# Side-chain substitutions in a minibinder against methionine–tRNA ligase

The starting design was a 71-residue minibinder with two helices and long loops, modelled against methionine–tRNA ligase or possibly one domain of it. The structures described here were predicted by computer, and every effect was calculated from their interfaces rather than measured.

Target sequence: MSDEPMVPENTPKAEEPKPDPKISINKFFETELRVARILEAERVENADRLLKLQIDLGTERRQLVAGIAESYTPESLIGRSIIVVANLKPARIRGVDSDGMLLAATVDGRAVLASFDGEIPPGTQVG

Starting binder sequence: GRVTLTREQWEALRPSLYYALLVNEYRVRLLPEDASDAAWDEALREARREARENGVPPPVGLYADDEEEEQ

Here is the predicted structure of the unmutated complex.
């Protein structure tokens, strides 16, 4: 059975560049993504691009900091559903506590939030 | 319930997810809970530099209100 592999040296095609997942695959699969609803939003003083958000995760409320002010006004965000990475260590950003991180696409150098076709209960798992 | 994303939606959000995981890994390894605000901000800059060196574009707009912005 241990005959030499027929496998040629290798035949990888040029699918480069691709992101190198240096982050452990186990940590990636242990990530908890959840839908949250924004309850309050306000600008962070002395940080033109940061918003401080109060969010509903269904079983709890949290505060996040997100750099989306150039794309969204605080008023436009109230009631909006977003996707949050919910199992991160809390951090401080420009002196403001942040417990989680929202996900956004980047389009032409600007953050673009996901949209949902209907009402999604806060806390709903994303998979 | 559960929300399932399409492949296109995952591809659009994947850089942001990778940045979140990279930043969290970097901060967890390097900072105590009572670190100064300046130390936290420097750790963010270092995480963004690390991502760039690994060929992952920085997530413009998520934590962009530091010295990487030009206006």
């Amino acid at each position: 059975m241990s005959d030499e592999p027929m496998v040629p040296e290798n035949t990888p095609k040029a699918e480069e560049p691709k992101p190198d997942p240096k982050i452990s695959i186990n940590k990636f699969f242990e990530t908890e993504l959840r839908v949250a609803r924004i309850l309050e939003a306000e600008r962070v003083e002395n940080a033109d691009r940061l918003l401080k958000l109060q969010i509903d995760l269904g079983t709890e409320r949290r505060q996040l900091v997100a750099g989306i002010a150039e794309s969204y006004t605080p008023e436009s965000l109230i009631g909006r559903s977003i996707i949050v990475v919910a199992n991160l260590k809390p951090a401080r950003i420009r002196g403001v506590d942040s417990d989680g991180m929202l996900l956004a696409a980047t389009v032409d150098g600007r953050a673009v939030l996901a949209s949902f076709d209907g009402e999604i209960p806060p806390g709903t798992q994303v998979g | 319930g559960r929300v399932t994303l399409t492949r296109e939606q995952w591809e659009a959000l994947r850089p942001s997810l990778y940045y979140a995981l990279l930043v969290n890994e970097y901060r967890v390894r390097l900072l105590p809970e009572d670190a100064s605000d300046a130390a936290w901000d420097e750790a963010l800059r270092e995480a963004r530099r690390e991502a760039r060196e690994n060929g992952v574009p920085p997530p413009v707009g998520l934590y962009a209100d530091d010295e990487e912005e030009e206006q």

The binder's opening loop paired backbones with the target's last residues, Gln125 and Gly127. Its first helix lay across target Phe28, Met101 and Leu103, its second met target Ala91 to Gly95, and its tail reached target Ala47 to Leu50. Each round altered the incumbent, meaning the best design up to that point. Substitutions always refer to the binder, and target residues are identified as such.

Round 1. Arg27Met replaced a first-helix residue resting on target Ala91, and Leu62Trp a loop residue that grazed target Gly67 and Leu102. Per the predictions, the pair appeared neutral for binding, and the incumbent stayed. Trp62 settled against target Met101 and Leu102, while Met27 found no lasting partner. The gain and loss may have cancelled.

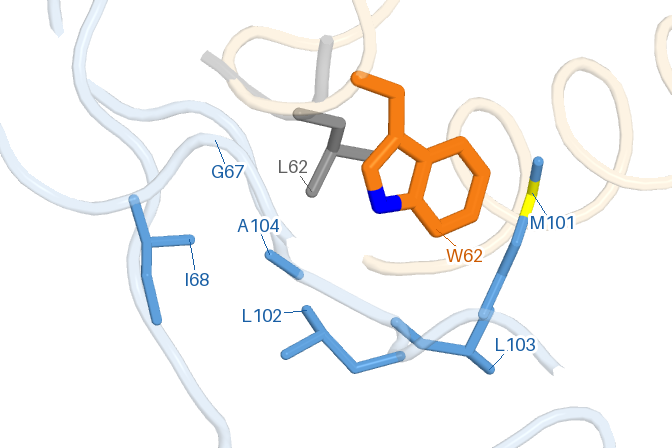
Leu62Trp near target Met101 and Leu102, with the old side chain gray, the new one orange and target residues blue. Each close-up shows one of several predicted models, with close polar atoms joined by dashes; the text goes by what most predictions agree on, which may be fewer bonds.

Round 2. Trp40Tyr changed a second-helix ring lying against target Ala91 and Arg92, and Pro59Ala a loop residue brushing target Thr106. Predicted engagement of the target intensified, and this variant became the incumbent. Tyr40 kept the same partners. Ala59 made no persistent contact, but binder Pro57 now met target Thr106. The smaller ring may have fitted better, or removing proline may have relaxed the loop.

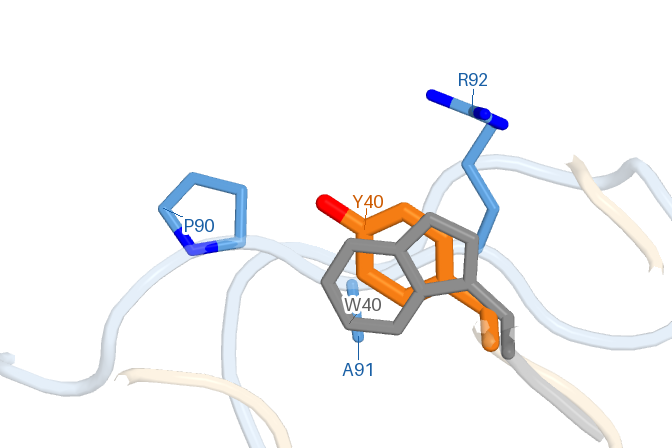
Trp40Tyr beside target Pro90, Ala91 and Arg92.

Round 3. Ala12Gly and Arg14His altered first-helix residues that skimmed the target, the former at Ala104 and Ala105, the latter at Phe28. Under these substitutions, predicted affinity moved sharply downward, and the binder could not be placed reliably. Such light contacts do not explain the drop, although glycine's flexibility could have destabilized the helix.

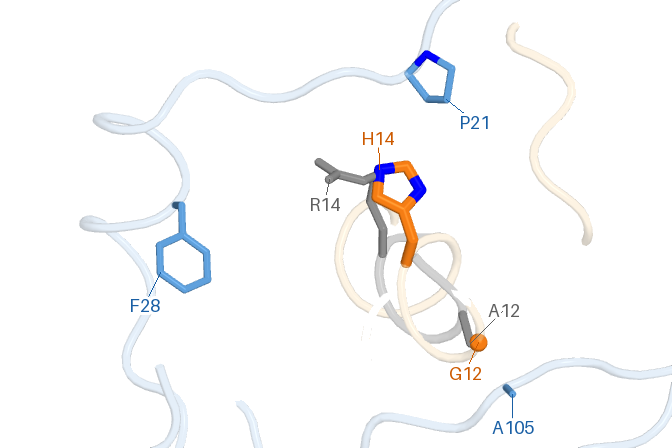
Arg14His and Ala12Gly with target Pro21, Phe28 and Ala105.

Round 4. Leu17Ile changed a first-helix contact with target Phe28, and Leu31Phe a loop residue whose backbone hydrogen-bonded to target Lys89. Modelled binding was impaired. Ile17 kept target Phe28 and added Leu103, but Phe31 lost its hold, and backbone hydrogen bonds involving target Arg92 and Arg94 vanished. The larger ring may have displaced the loop between the helices.

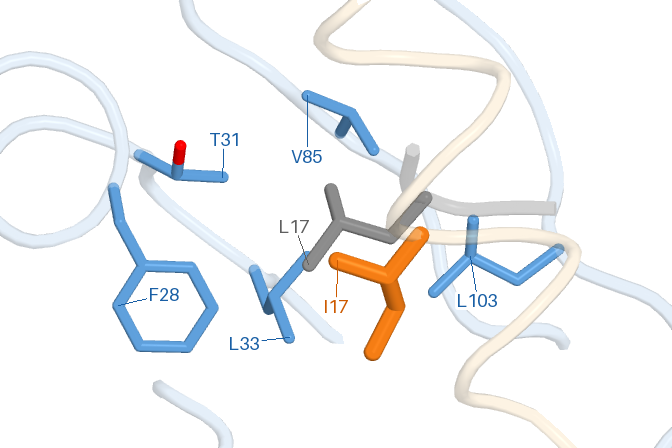
Leu17Ile among target Phe28, Leu33 and Leu103.

Round 5. Asn24Ala replaced a first-helix amide that touched target Leu88 and hydrogen-bonded to the backbone of target Lys89. Tyr40Trp restored the original ring beside target Ala91 and Arg92. The predicted interaction lost strength against the incumbent. Trp40 kept those neighbors, but Ala24 could not form the side-chain hydrogen bond, and binder Glu25 lost its salt bridge to target Lys27. Either substitution could have contributed.

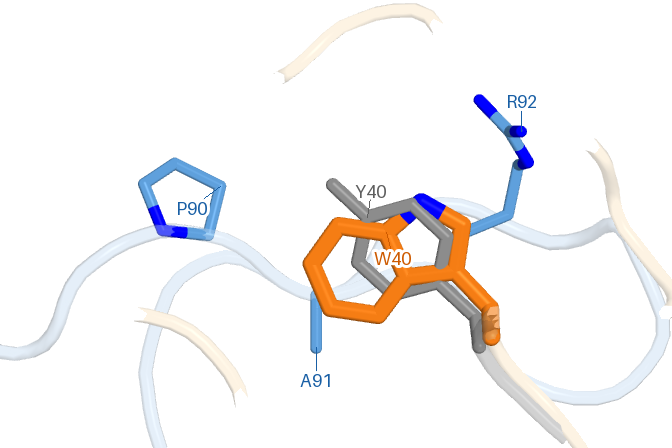
Tyr40Trp next to target Pro90, Ala91 and Arg92.

Round 6. Glu25Gln removed the first-helix charge paired with target Lys27, and Asp65Ser shortened a tail residue hydrogen-bonded to the backbone of target Arg49. Per the predictions, the pair appeared to compromise binding. Gln25 only grazed target Lys27, and Ser65 only target Arg94. Acids probably suited these positively charged surroundings better than neutral groups did.

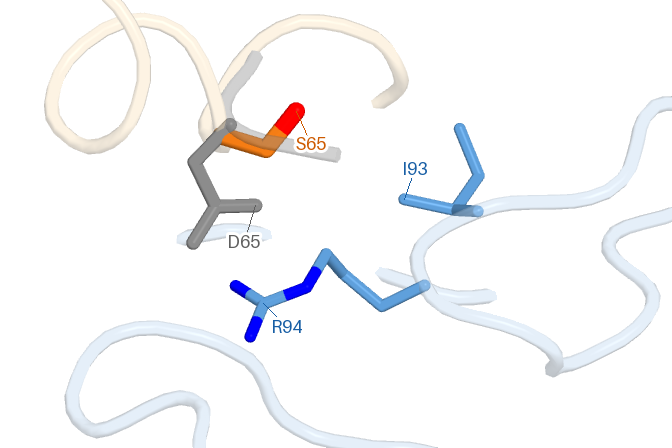
Asp65Ser near target Ile93 and Arg94, with the old binder overlaid on the new pose.

Round 7. Leu21Phe enlarged a first-helix residue nestled against target Lys27 and Thr31. Asp41Asn neutralized a second-helix residue hydrogen-bonded to the backbone of target Arg94. Computed engagement of the target waned. Phe21 reached target Ile23, Lys27 and Phe28, but Asn41 lost the hydrogen bond. A carboxylate accepts such bonds more strongly than an amide, which may have outweighed any benefit from the ring.

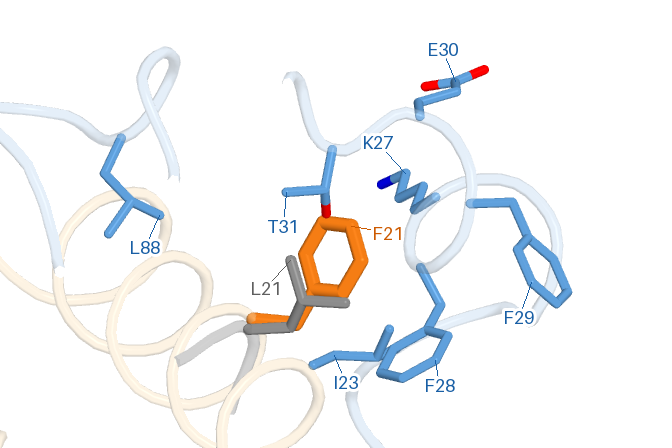
Leu21Phe with target Ile23, Lys27, Phe28 and Thr31.

Round 8. Leu5Trp enlarged an opening-loop residue touching target Val126, and Tyr40Trp again changed the ring against target Ala91 and Arg92. Under this pair, expected affinity moved downward. Trp5 spread over target Leu33, Leu103, Val126 and Gly127, and Trp40 kept its partners, so the contacts offer no clear cause. Both returns to Trp40 had now fared worse, consistent with a preference for tyrosine, though neither was tested alone.

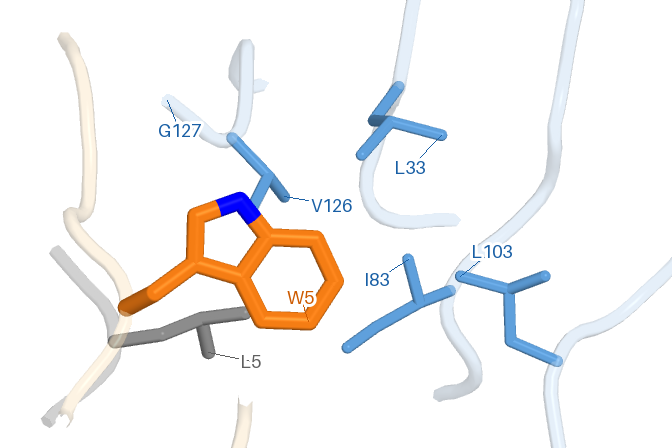
Leu5Trp among target Leu33, Leu103, Val126 and Gly127.

Round 9. Val3Gln changed an opening-loop residue that lay against target Ile120 and Val126 and paired backbones with target Gln125 and Gly127. Glu25Ile replaced the acid facing target Lys27. Predicted binding was impaired. Gln3 retained its contacts and added target Phe116, whereas Ile25 disengaged. The missing salt bridge was a plausible cost, as was a polar amide among hydrophobic neighbors.

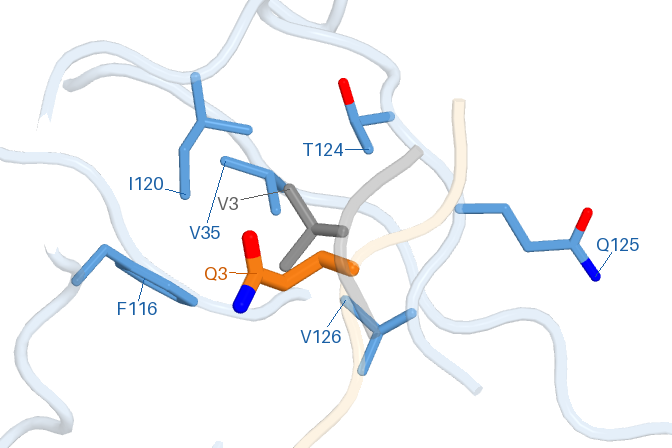
Val3Gln beside target Phe116, Ile120 and Val126.

Round 10. Ala20Phe enlarged a first-helix residue facing target Met101, and Leu21Ser shrank its neighbor against target Lys27 and Thr31. The modelled interaction lost much of the incumbent's strength, and no trustworthy arrangement emerged. Phe20 may have crowded a tight spot, while Ser21 would have given up nonpolar packing.

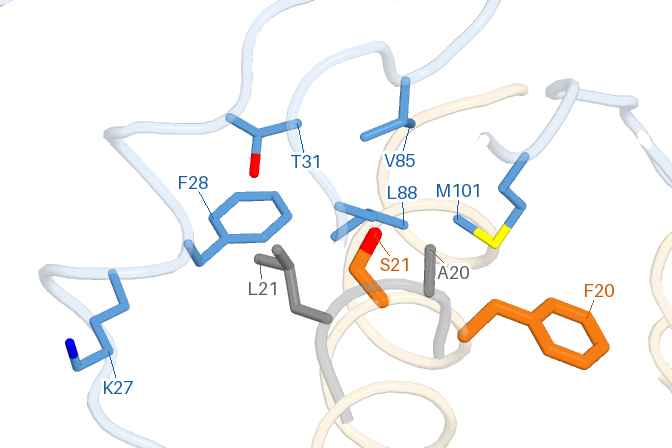
Leu21Ser and Ala20Phe near target Lys27, Phe28, Thr31 and Met101.

Round 11. Glu50Lys reversed a second-helix charge with no regular target partner, and Val60Asn changed a loop residue touching target Thr106. Per the predictions, these substitutions appeared to compromise binding. Asn60 hydrogen-bonded to target Thr106 and reached Ala111, while Lys50 stayed unengaged. Binder Ala35, however, lost its backbone bond to target Arg92. The new hydrogen bond may not have repaid the cost of drawing an amide out of water.

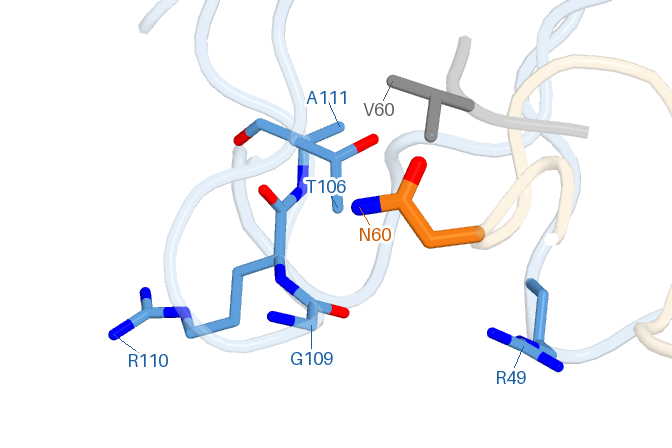
Val60Asn near target Thr106 and Ala111, with the old binder superimposed on the new pose.

Round 12. Leu13Glu put an acid where the first helix covered target Leu103 and Ala104, and Val60Tyr put a ring where the loop met target Thr106. Predicted engagement waned steeply, leaving the binder's position uncertain. Burying a charge against nonpolar residues is costly, and tyrosine may also have been too bulky.

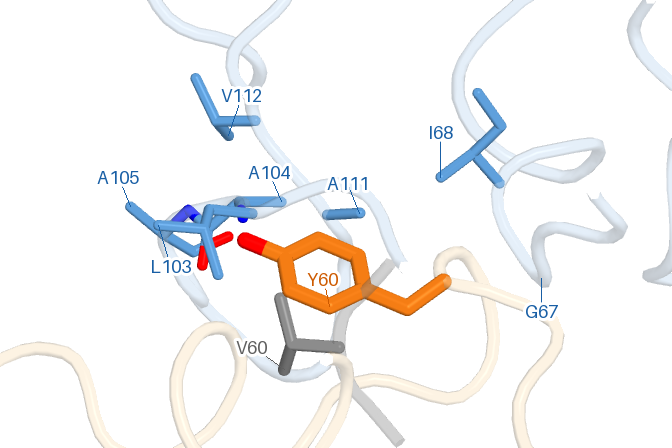
Val60Tyr near target Leu103, Ala104 and Ala111, with the variant overlaid on the earlier design's pose.

Round 13. Leu13Lys and Leu17Glu placed charges on the first-helix face that met target Leu103, Ala104 and Phe28. Under these substitutions, computed affinity moved far downward, again without a dependable model of the complex. Variants with either charge at position 13 had now fared badly, suggesting that this patch needed hydrophobic partners, although each carried a second substitution.

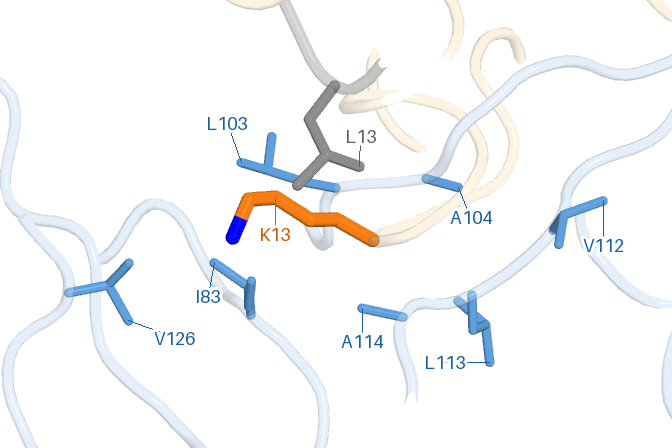
Leu13Lys near target Ile83, Leu103 and Ala104, with the variant superimposed on the earlier design's pose.

Round 14. Tyr63Arg replaced a tail ring that lay among target Val65, Ile93 and Met101 and hydrogen-bonded to target Ser98. Asp65Ser again removed the acid bonded to the backbone of target Arg49. Expected binding was impaired. Arg63 lost the ring's contacts and sat near target Arg49, while Ser65 held nothing consistently. Charge repulsion probably compounded the lost packing.

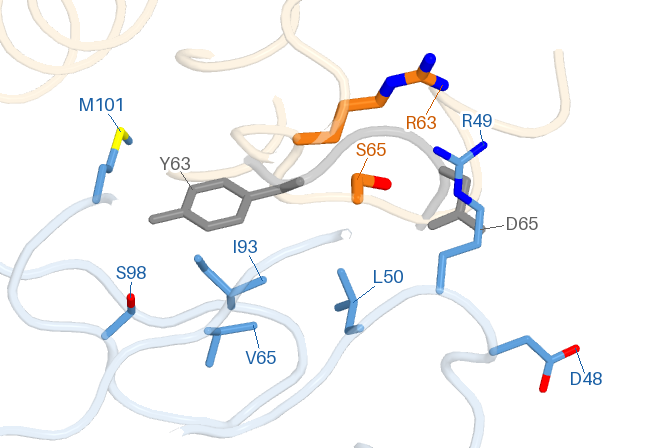
Tyr63Arg and Asp65Ser with target Arg49, Val65, Ile93, Ser98 and Met101.

Round 15. Arg27Phe in the first helix and Glu42Arg in the second changed residues with no stable target contact in the incumbent. The predicted interaction gained greatly in strength, and this variant became the incumbent. Phe27 lay against target Ala91 and Ile93, and binder Trp10 picked up target Val126 and Gly127. A ring plausibly covered the nonpolar spot better than arginine or the earlier methionine. Arg42 stayed clear of the target but could have helped indirectly.

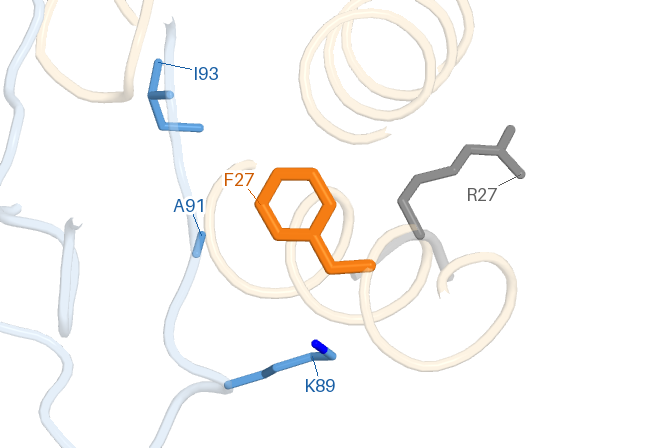
Arg27Phe beside target Lys89, Ala91 and Ile93.

Round 16. Leu44Val shortened a second-helix residue resting on target Ile93, and Gly61Ser changed a loop residue that skimmed target Ala66 to Ile68. Per the predictions, the pair appeared to boost binding, and it was carried forward. Val44 only brushed target Ile93, Ser61 had no fixed partner, and binder Phe27 lost its new contacts. Elsewhere, binder Val28 gained a backbone hydrogen bond to target Lys89, and binder Ser16 drew against target Ala104. The benefit may therefore have come from a resettling of the interface.

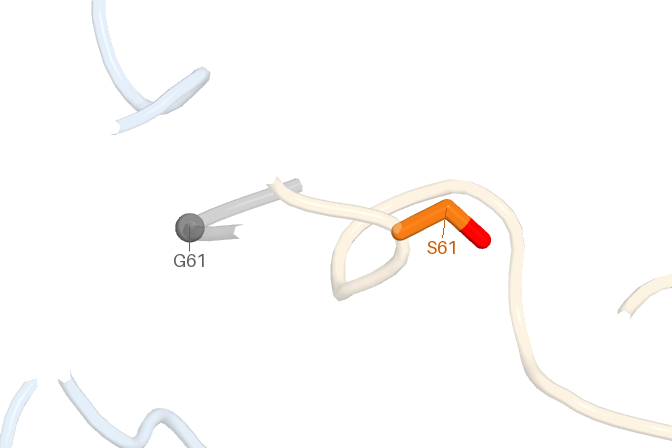
Gly61Ser, with the old binder overlaid on the new pose and no target residue near enough to draw.

Round 17. Asn24Ile and Glu25Trp replaced the first-helix residues that hydrogen-bonded to the backbone of target Lys89 and paired with target Lys27, respectively. Modelled engagement waned markedly. Ile24 kept only target Leu88, while Trp25 turned to target Glu16, Lys18 and Pro19. Binder Trp10 also left target Leu33 and Gly127. The new contacts apparently could not replace the polar anchors.

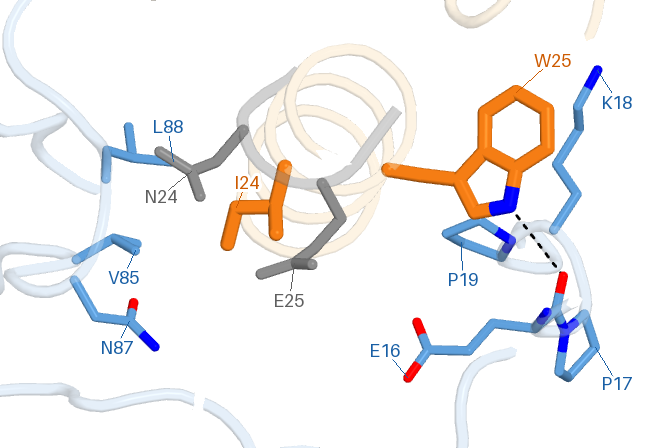
Glu25Trp and Asn24Ile near target Glu16, Lys18, Pro19 and Leu88.

Round 18. Tyr40Phe removed the hydroxyl from the ring against target Ala91 and Arg92, and Asp66Ile replaced a tail acid salt-bridged to target Arg49. Under this pair, predicted affinity moved sharply downward. The binder shifted, Phe40 moved to target Ile93, and Ile66 scarcely reached target Arg49. Losing either the hydroxyl or the charge could have loosened the arrangement.

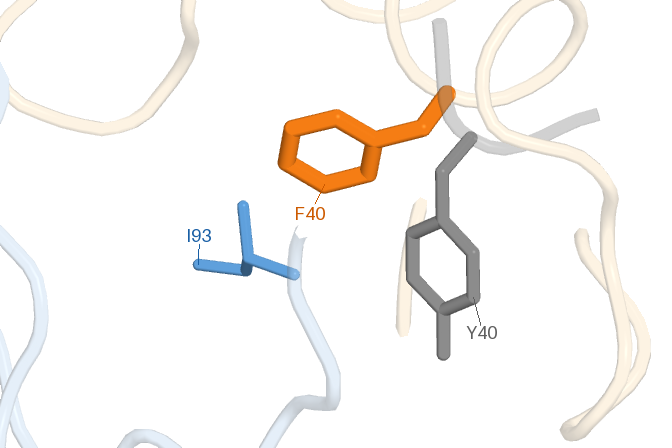
Tyr40Phe near target Ile93, with the old binder superimposed on the new pose.

The best design overall came from round 16 and carried Arg27Phe, Trp40Tyr, Glu42Arg, Leu44Val, Pro59Ala and Gly61Ser. Its interface was modelled with confidence, and it was predicted to bind far better than the start.

Final binder sequence: GRVTLTREQWEALRPSLYYALLVNEYFVRLLPEDASDAAYDRAVREARREARENGVPPAVSLYADDEEEEQ

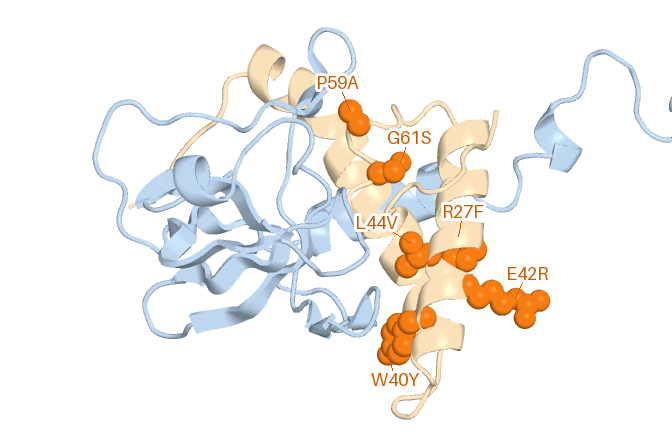
The final complex, with the target pale blue, the binder pale orange and side chains that differ from the start as orange spheres.

Because substitutions came in pairs, the preferences of individual positions remain inferences. The predictions favored a hydrophobic first-helix face, with binder Leu13 and Leu17 over target Leu103 and Phe28, a small Ala20 against target Met101, and leucine retained at 21. They also favored keeping binder Val3 and Leu5 near target Val126, and Tyr63 among target Val65, Ile93 and Met101.

Around these, the predictions favored specific polar partners: binder Asn24 for the backbone of target Lys89, Glu25 for target Lys27, and the acids Asp41, Asp65 and Asp66 for target Arg94 and Arg49. Tyrosine was the preferred ring at binder position 40, beside target Ala91 and Arg92. Phe27 arrived with the largest predicted gain, though its direct contacts did not last.

The predictions argued against charges on the hydrophobic face, a positive residue near target Arg49, removal of the interface acids and, more tentatively, glycine within the first helix. Added bulk was no dependable route to stronger predicted binding, since larger side chains often touched more of the target in designs that fared worse.